Minibinder mutations against a SnoaL-like domain protein from Thermaceae

The site on this Thermaceae SnoaL-like domain protein sets leucine, alanine and tryptophan side chains among polar and charged ones. A binder has to cover the nonpolar surface while accommodating neighbours that would otherwise interact with water.

Target sequence: MNLPPQETLVRELFGAFAGHDLATLQILLSPAFVLHVPDHLPCAGSYRGWEGVLRFWREMAHQGKSALEAEIQRVLTGPDYAAVLANDHTEPGKSRVVYVLRLEEGRVAECWMHT

Starting binder, 94 residues: MSELERVVENLLELFAEDESEEARRLSPEEKRAVARMAAEVILIILNEGPDLSDEQQEEILKGSAKNIAKRYGWRGIKRAAGEAFRRVRRRLRR

In silico complex, binder last:
Amino acid sequence: MNLPPQETLVRELFGAFAGHDLATLQILLSPAFVLHVPDHLPCAGSYRGWEGVLRFWREMAHQGKSALEAEIQRVLTGPDYAAVLANDHTEPGKSRVVYVLRLEEGRVAECWMHT
Amino acid sequence: MSELERVVENLLELFAEDESEEARRLSPEEKRAVARMAAEVILIILNEGPDLSDEQQEEILKGSAKNIAKRYGWRGIKRAAGEAFRRVRRRLRR
């Protein structure tokens, strides 16, 4: 299978986050990476750099969930951004989640979670 | 000597104890590259994640070590990384 490079990046990113794989994240993320979680979620806030990634994992563990376990439905790519349409199948009503990723020199620099 | 270099050397000592065929396939240069990757993960966890529980820290280390072991075809990396992690954590918590 011959996926577009940015789609491969996104799928590796989600796998690395779900698997607590810092080694891979060091390859995929900008050192200045920021994750933004919307205000209506329990772990709302901005998670910056490596302290941010580790803190995000701590907060997700407190919620009893692994990070980014949502099922990717579609990856829409552009030169500087990607949008990830995903579903969370853990709830009866199924939740749709959109992640917007800003890409910088082949790395993920920011991620906005929208639910 | 920097803390990163110290952890790399600790890992190389542990790597040298592994006489498996998987370990022998790797050149000294490849082993140093692996040690550097593992050392960076160890130090990120300990320096940037002080509020993580010991269990959470070990889970994160395992995730990285599993990927490195798969990439290099060397399962012994997981045991060595775990031992090096515990040694460094003990030293830094004194």

The structures and all effects on binding described here come from computation, not from experiment.

In the starting model, binder helix 3 lies against target Leu22, Ala23, Gln26 and Trp50. The following loop reaches target Leu54 and Arg58, and helix 4 runs along target His20 to Ala23, also touching Leu54 and Trp57. Each step mutates the best design so far and is compared with it. Mutations carry forward only where stated.

Step 1. E40T/Q56R is predicted to destabilize the complex greatly. Binder Glu40 in helix 3 only grazes target Gln26, and binder Gln56 in helix 4 grazes target Arg58 and Ala61. The variant has no reliable pose. Placing an arginine near target Arg58 could cause repulsion, but the two mutations cannot be separated.

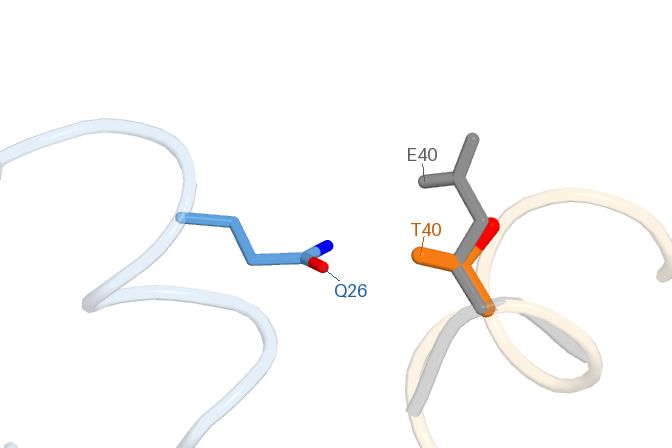
E40T near target Gln26, with the variant laid onto the earlier pose; the old side chain is gray, the new one orange and target residues blue. In every panel, a dashed line is a polar contact in that particular model; the discussion ignores those that don't recur across predictions.

Step 2. With D51A/I60V, the binder is predicted to bind much more weakly. Its loop residue Asp51 forms a salt bridge with target Arg58, while Ile60 in helix 4 rests against target His20, Leu22, Leu54 and Trp57. Alanine removes the charge and valine shortens the nonpolar side chain. Either could explain why no dependable pose emerges.

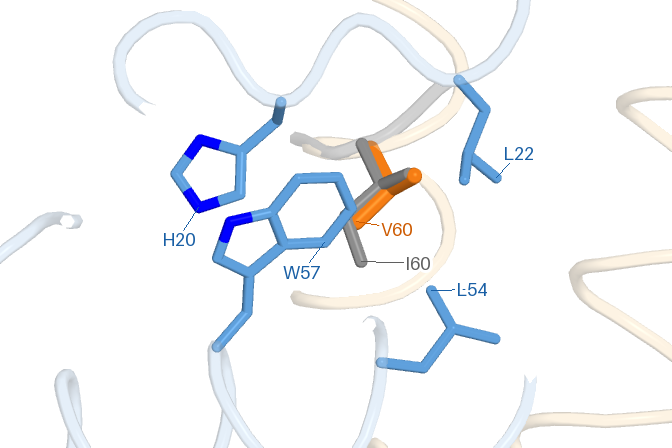
I60V with target His20, Leu22, Leu54 and Trp57.

Step 3. V34I, in helix 3, is predicted to stabilize the complex and is carried forward. Neither side chain makes steady contact with the target, but binder Met37 now meets target Ala23. The added methyl group may act indirectly by adjusting how the helix sits.

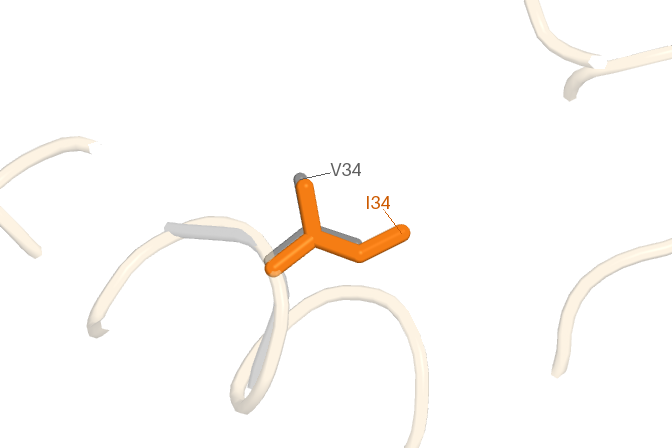
V34I, with no target residue close enough to draw.

Step 4. I44V/E59R leaves predicted binding about the same and is not kept. In helix 3, binder Val44 retains isoleucine's contacts with target Leu22 and Trp50 but no longer reaches Gln26. In helix 4, binder Arg59 lies against target His20 as the glutamate did. Both mutations appear tolerable, although opposing effects could cancel.

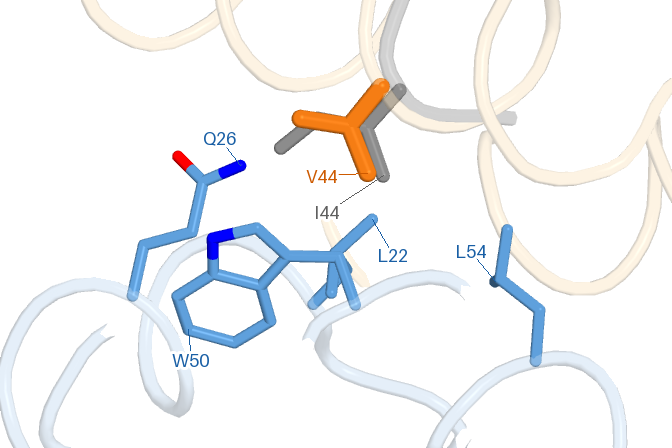
I44V with target Leu22, Gln26, Trp50 and Leu54.

Step 5. E48D, in helix 3, is predicted to destabilize the complex. Binder Glu48 leans on target Trp50, and aspartate touches both Trp50 and target Glu51. The shorter side chain may offer the indole less nonpolar surface while holding its charge awkwardly near another acid.

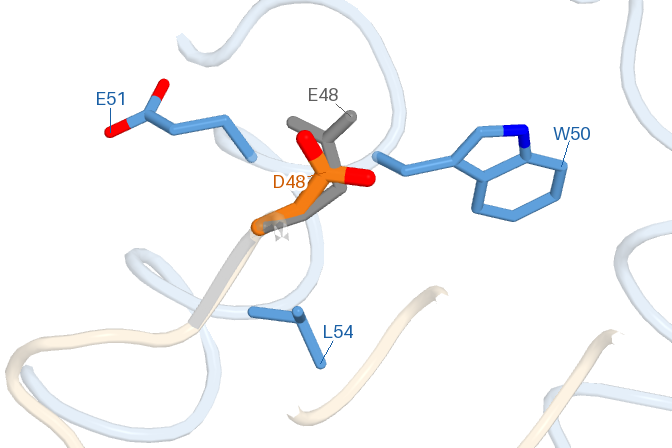
E48D with target Trp50, Glu51 and Leu54.

Step 6. The I68V variant is predicted to bind far more weakly. Binder Ile68 in helix 4 covers target Ala23, and with valine the model finds no convincing pose. Alanine presents only a methyl group, so the binder probably has to supply the reach.

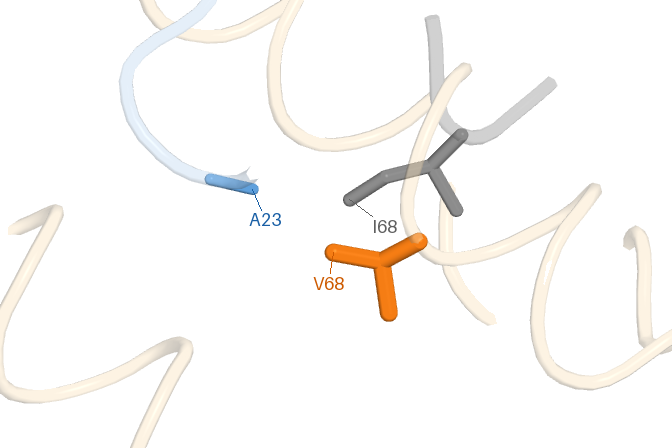
I68V beside target Ala23.

Step 7. The E40N/I44T variant is predicted to bind more tightly and becomes the best design so far. Binder Asn40, like the glutamate, only brushes target Gln26. Binder Thr44 keeps the contacts with target Leu22 and Trp50 and adds a hydrogen bond to Gln26. Elsewhere, binder Glu48 gains contact with target Glu51 and binder Ser64 with target Ala23, while binder Met37 and Ile45 lose their contacts. Threonine's methyl and hydroxyl plausibly suit this mixed surface, but Asn40 may share the credit.

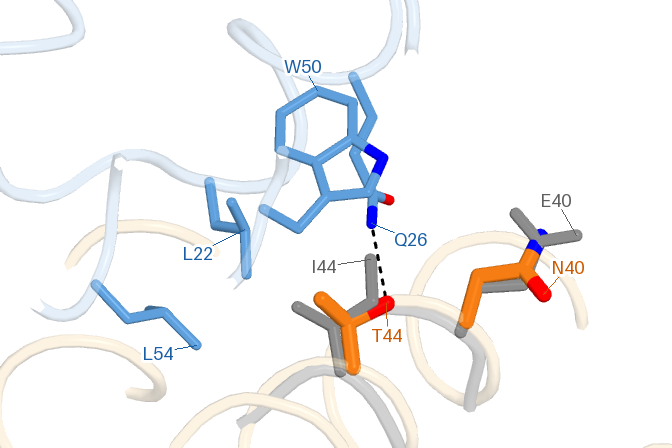
I44T and E40N with target Leu22, Gln26, Trp50 and Leu54.

Step 8. T44A/L52M is predicted to destabilize the complex severely. Binder Ala44 cannot hydrogen-bond to target Gln26 and only skims Leu22 and Trp50. In the loop, binder Met52 keeps leucine's contacts with target Leu54 and Arg58. Binder Pro50 gains contacts nearby, but binder Ile60 loses target Leu22. The lost interactions point toward Ala44, without clearing methionine.

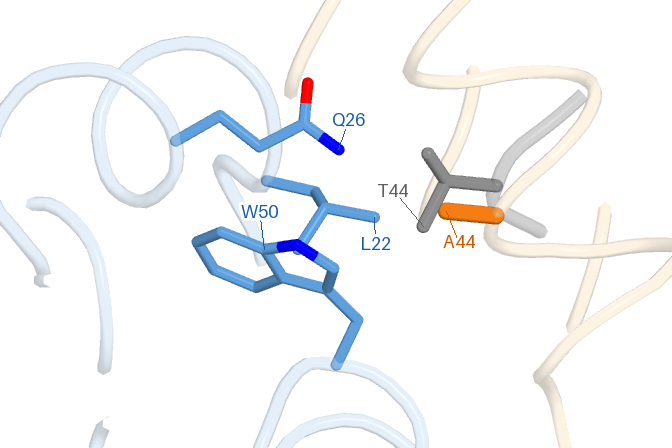
T44A with target Leu22, Gln26 and Trp50.

Step 9. I60T is predicted to make binding much weaker. Binder Thr60 retains only target Leu22, giving up His20, Leu54 and Trp57. Binder Val41 also loses target Leu22, and binder Glu48 leaves target Trp50 and sits close to the like charge of target Glu51. A smaller, polar side chain seems unable to fill this largely nonpolar patch.

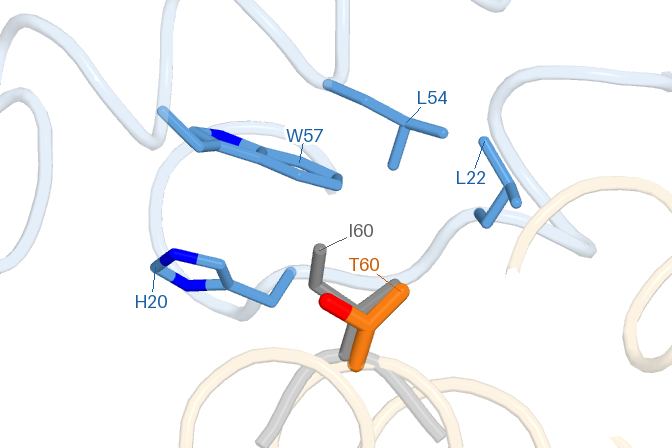
I60T with target His20, Leu22, Leu54 and Trp57.

Step 10. N40M is predicted to destabilize the complex markedly. Both asparagine and methionine make only glancing contact with target Gln26, and no other contact changes. The contacts do not explain this result.

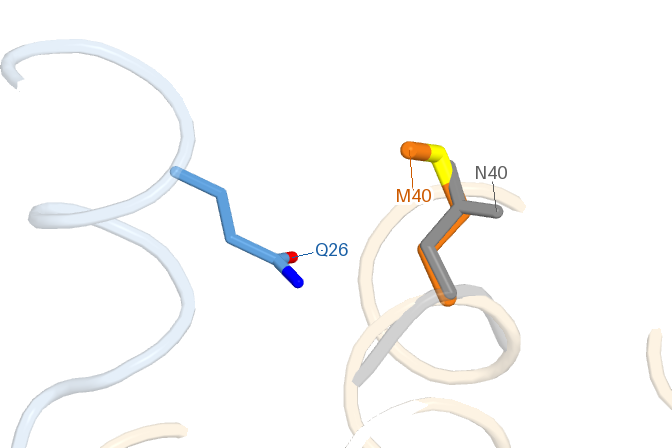
N40M near target Gln26.

Step 11. L61M, in helix 4, has essentially no predicted effect on binding and is set aside. Neither side chain steadily touches the target, which may be why this conservative swap is tolerated. Binder Gln56 gains contact with target Arg58, to no evident benefit.

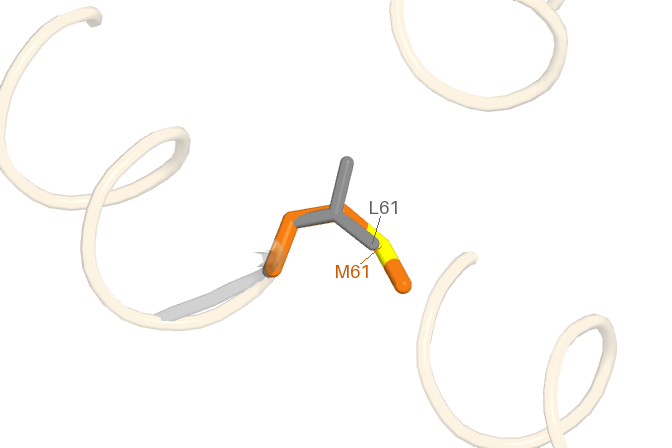
L61M, with no target residue near enough to show.

Step 12. With T44S, the design is predicted to bind more weakly. Binder Ser44 still hydrogen-bonds to target Gln26 but loses Leu22 and Trp50, and binder Glu48 slips off target Trp50 and Glu51. New contacts from binder Pro50 to target Leu54 and Arg55 do not compensate. Serine lacks only threonine's methyl group, so the hydroxyl alone appears insufficient.

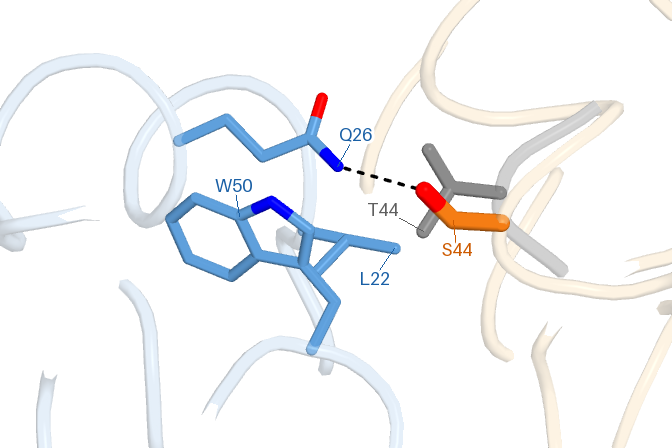
T44S with target Leu22, Gln26 and Trp50.

Step 13. L52F/I68V is predicted to destabilize the complex strongly. Binder Phe52 meets target Leu54 and Arg58 as leucine did, while binder Val68 hardly reaches target Ala23. Binder Met37 regains Ala23, but binder Asn67 loses a hydrogen bond to target Thr24. I68V fared poorly alone in step 6 and may account for the loss, leaving phenylalanine's share uncertain.

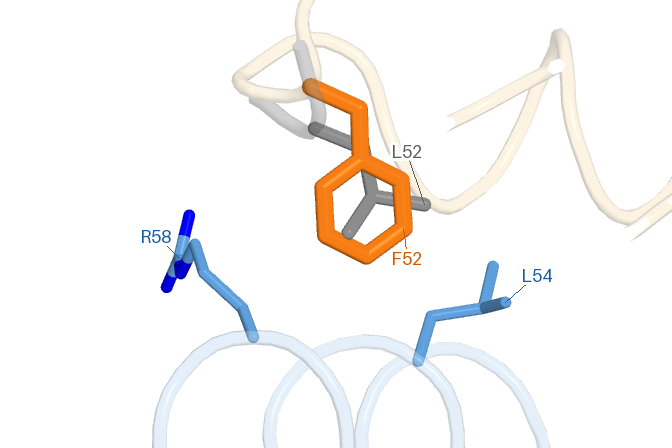
L52F with target Leu54 and Arg58.

Step 14. The I60H variant is predicted to bind far more weakly. No trustworthy pose remains once histidine replaces the binder isoleucine that spans target His20, Leu22, Leu54 and Trp57. A flat, polar ring probably matches this patch poorly. Together with the valine and threonine variants, this suggests that both shape and nonpolar character matter.

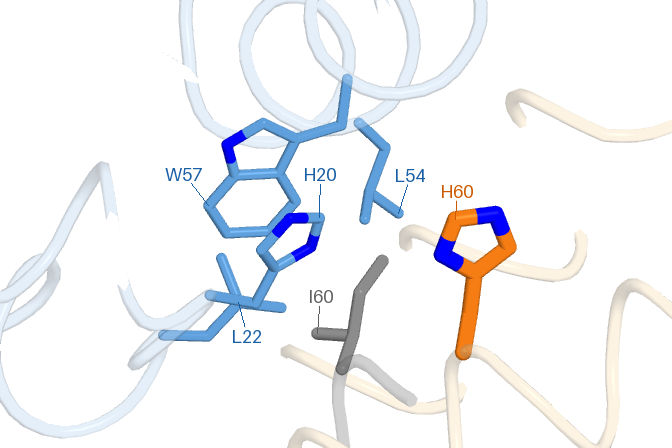
I60H with target His20, Leu22, Leu54 and Trp57.

Step 15. N40I/L52F is predicted to destabilize the complex substantially. The binder adopts a different pose: Ile40 meets target Tyr81 and Val100 instead of Gln26, and Phe52 leaves target Leu54 and Arg58 for Gln73, Arg74, Leu85 and Arg96. These contacts belong to a poorer alternative arrangement, and neither mutation can be singled out as its cause.

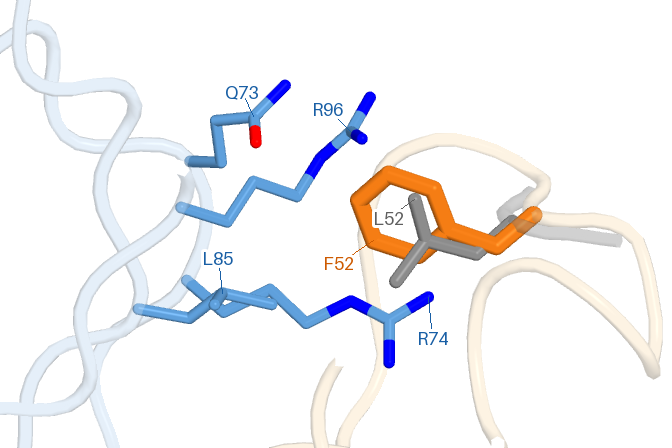
L52F with target Gln73, Arg74, Leu85 and Arg96, with the old binder laid onto the new pose.

Step 16. With R71H, in helix 4, the binder is predicted to bind much more weakly. Binder Arg71 hydrogen-bonds to target Thr24, whereas histidine makes no steady target contact and the pose changes. Arginine's length and charged tip may help hold this edge of the interface in place.

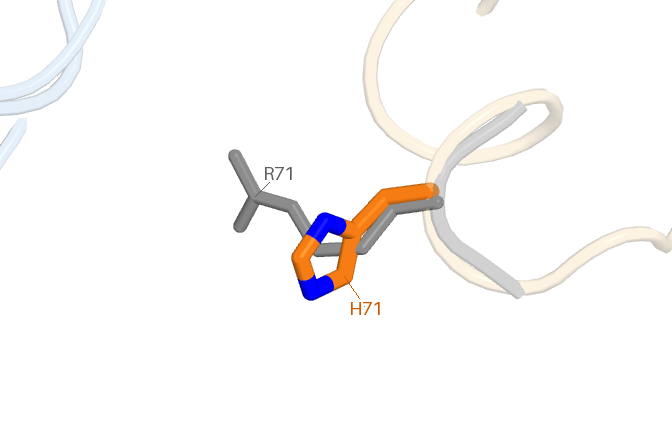
R71H, with the old binder laid onto the new pose and no target residue close enough to draw.

Step 17. N67G, in helix 4, is predicted to stabilize the complex and is kept. Binder Asn67 hydrogen-bonds to target Asp21 and Thr24, while glycine only grazes Asp21. Binder Met37 regains target Ala23, binder Asp51 adds packing against target Arg58, and binder Arg71 meets target Ile27. Glycine usually costs helix stability, but removing the side chain here may let the surrounding surfaces settle together, outweighing the lost hydrogen bonds.

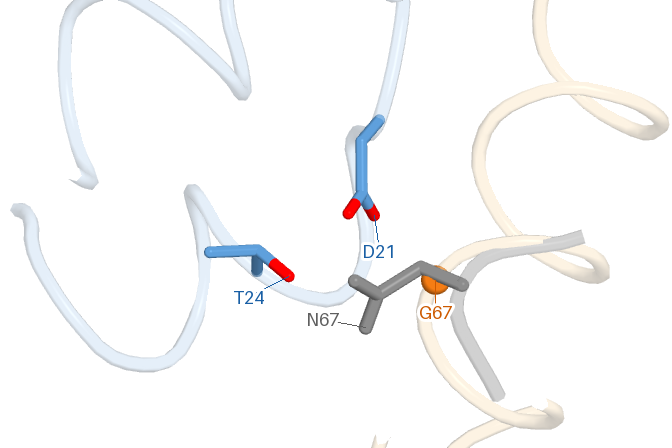
N67G with target Asp21 and Thr24.

The best design overall carries V34I/E40N/I44T/N67G. It is predicted to bind much more tightly than the starting binder, with a confidently modelled interface.

Final sequence: MSELERVVENLLELFAEDESEEARRLSPEEKRAIARMAANVILTILNEGPDLSDEQQEEILKGSAKGIAKRYGWRGIKRAAGEAFRRVRRRLRR

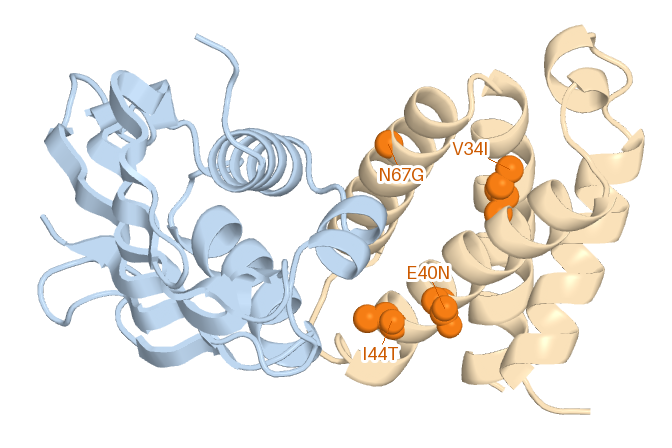
The whole final complex, with the target pale blue, the binder pale orange and side chains that differ from the start as orange spheres.

For this target, the predictions favor close nonpolar coverage of Leu22, Ala23 and the Leu54/Trp57 patch. Binder Ile60 and Ile68 are central to it, joined by Met37, Val41 and Leu52, while binder Ser64 hydrogen-bonds to the backbone of target Leu22 and Ala23. At binder position 44 they favor threonine, which both packs against target Leu22 and Trp50 and hydrogen-bonds to Gln26.

Around the rim, the preferred model has binder Glu48 against target Trp50, binder Asp51 paired with target Arg58, and binder Arg71 lying on target Ile27 and forming a salt bridge with target Glu12. The predictions also favor glycine over asparagine at binder position 67 and isoleucine over valine at 34. Asn40 is worth retaining, though its role is unexplained.

They argue against shortening binder Thr44, Glu48, Ile68 or Arg71, placing smaller or polar side chains at 60, and using methionine at 40. Methionine and phenylalanine at binder position 52 appear only in poorly faring double mutants, so leucine is the cautious choice.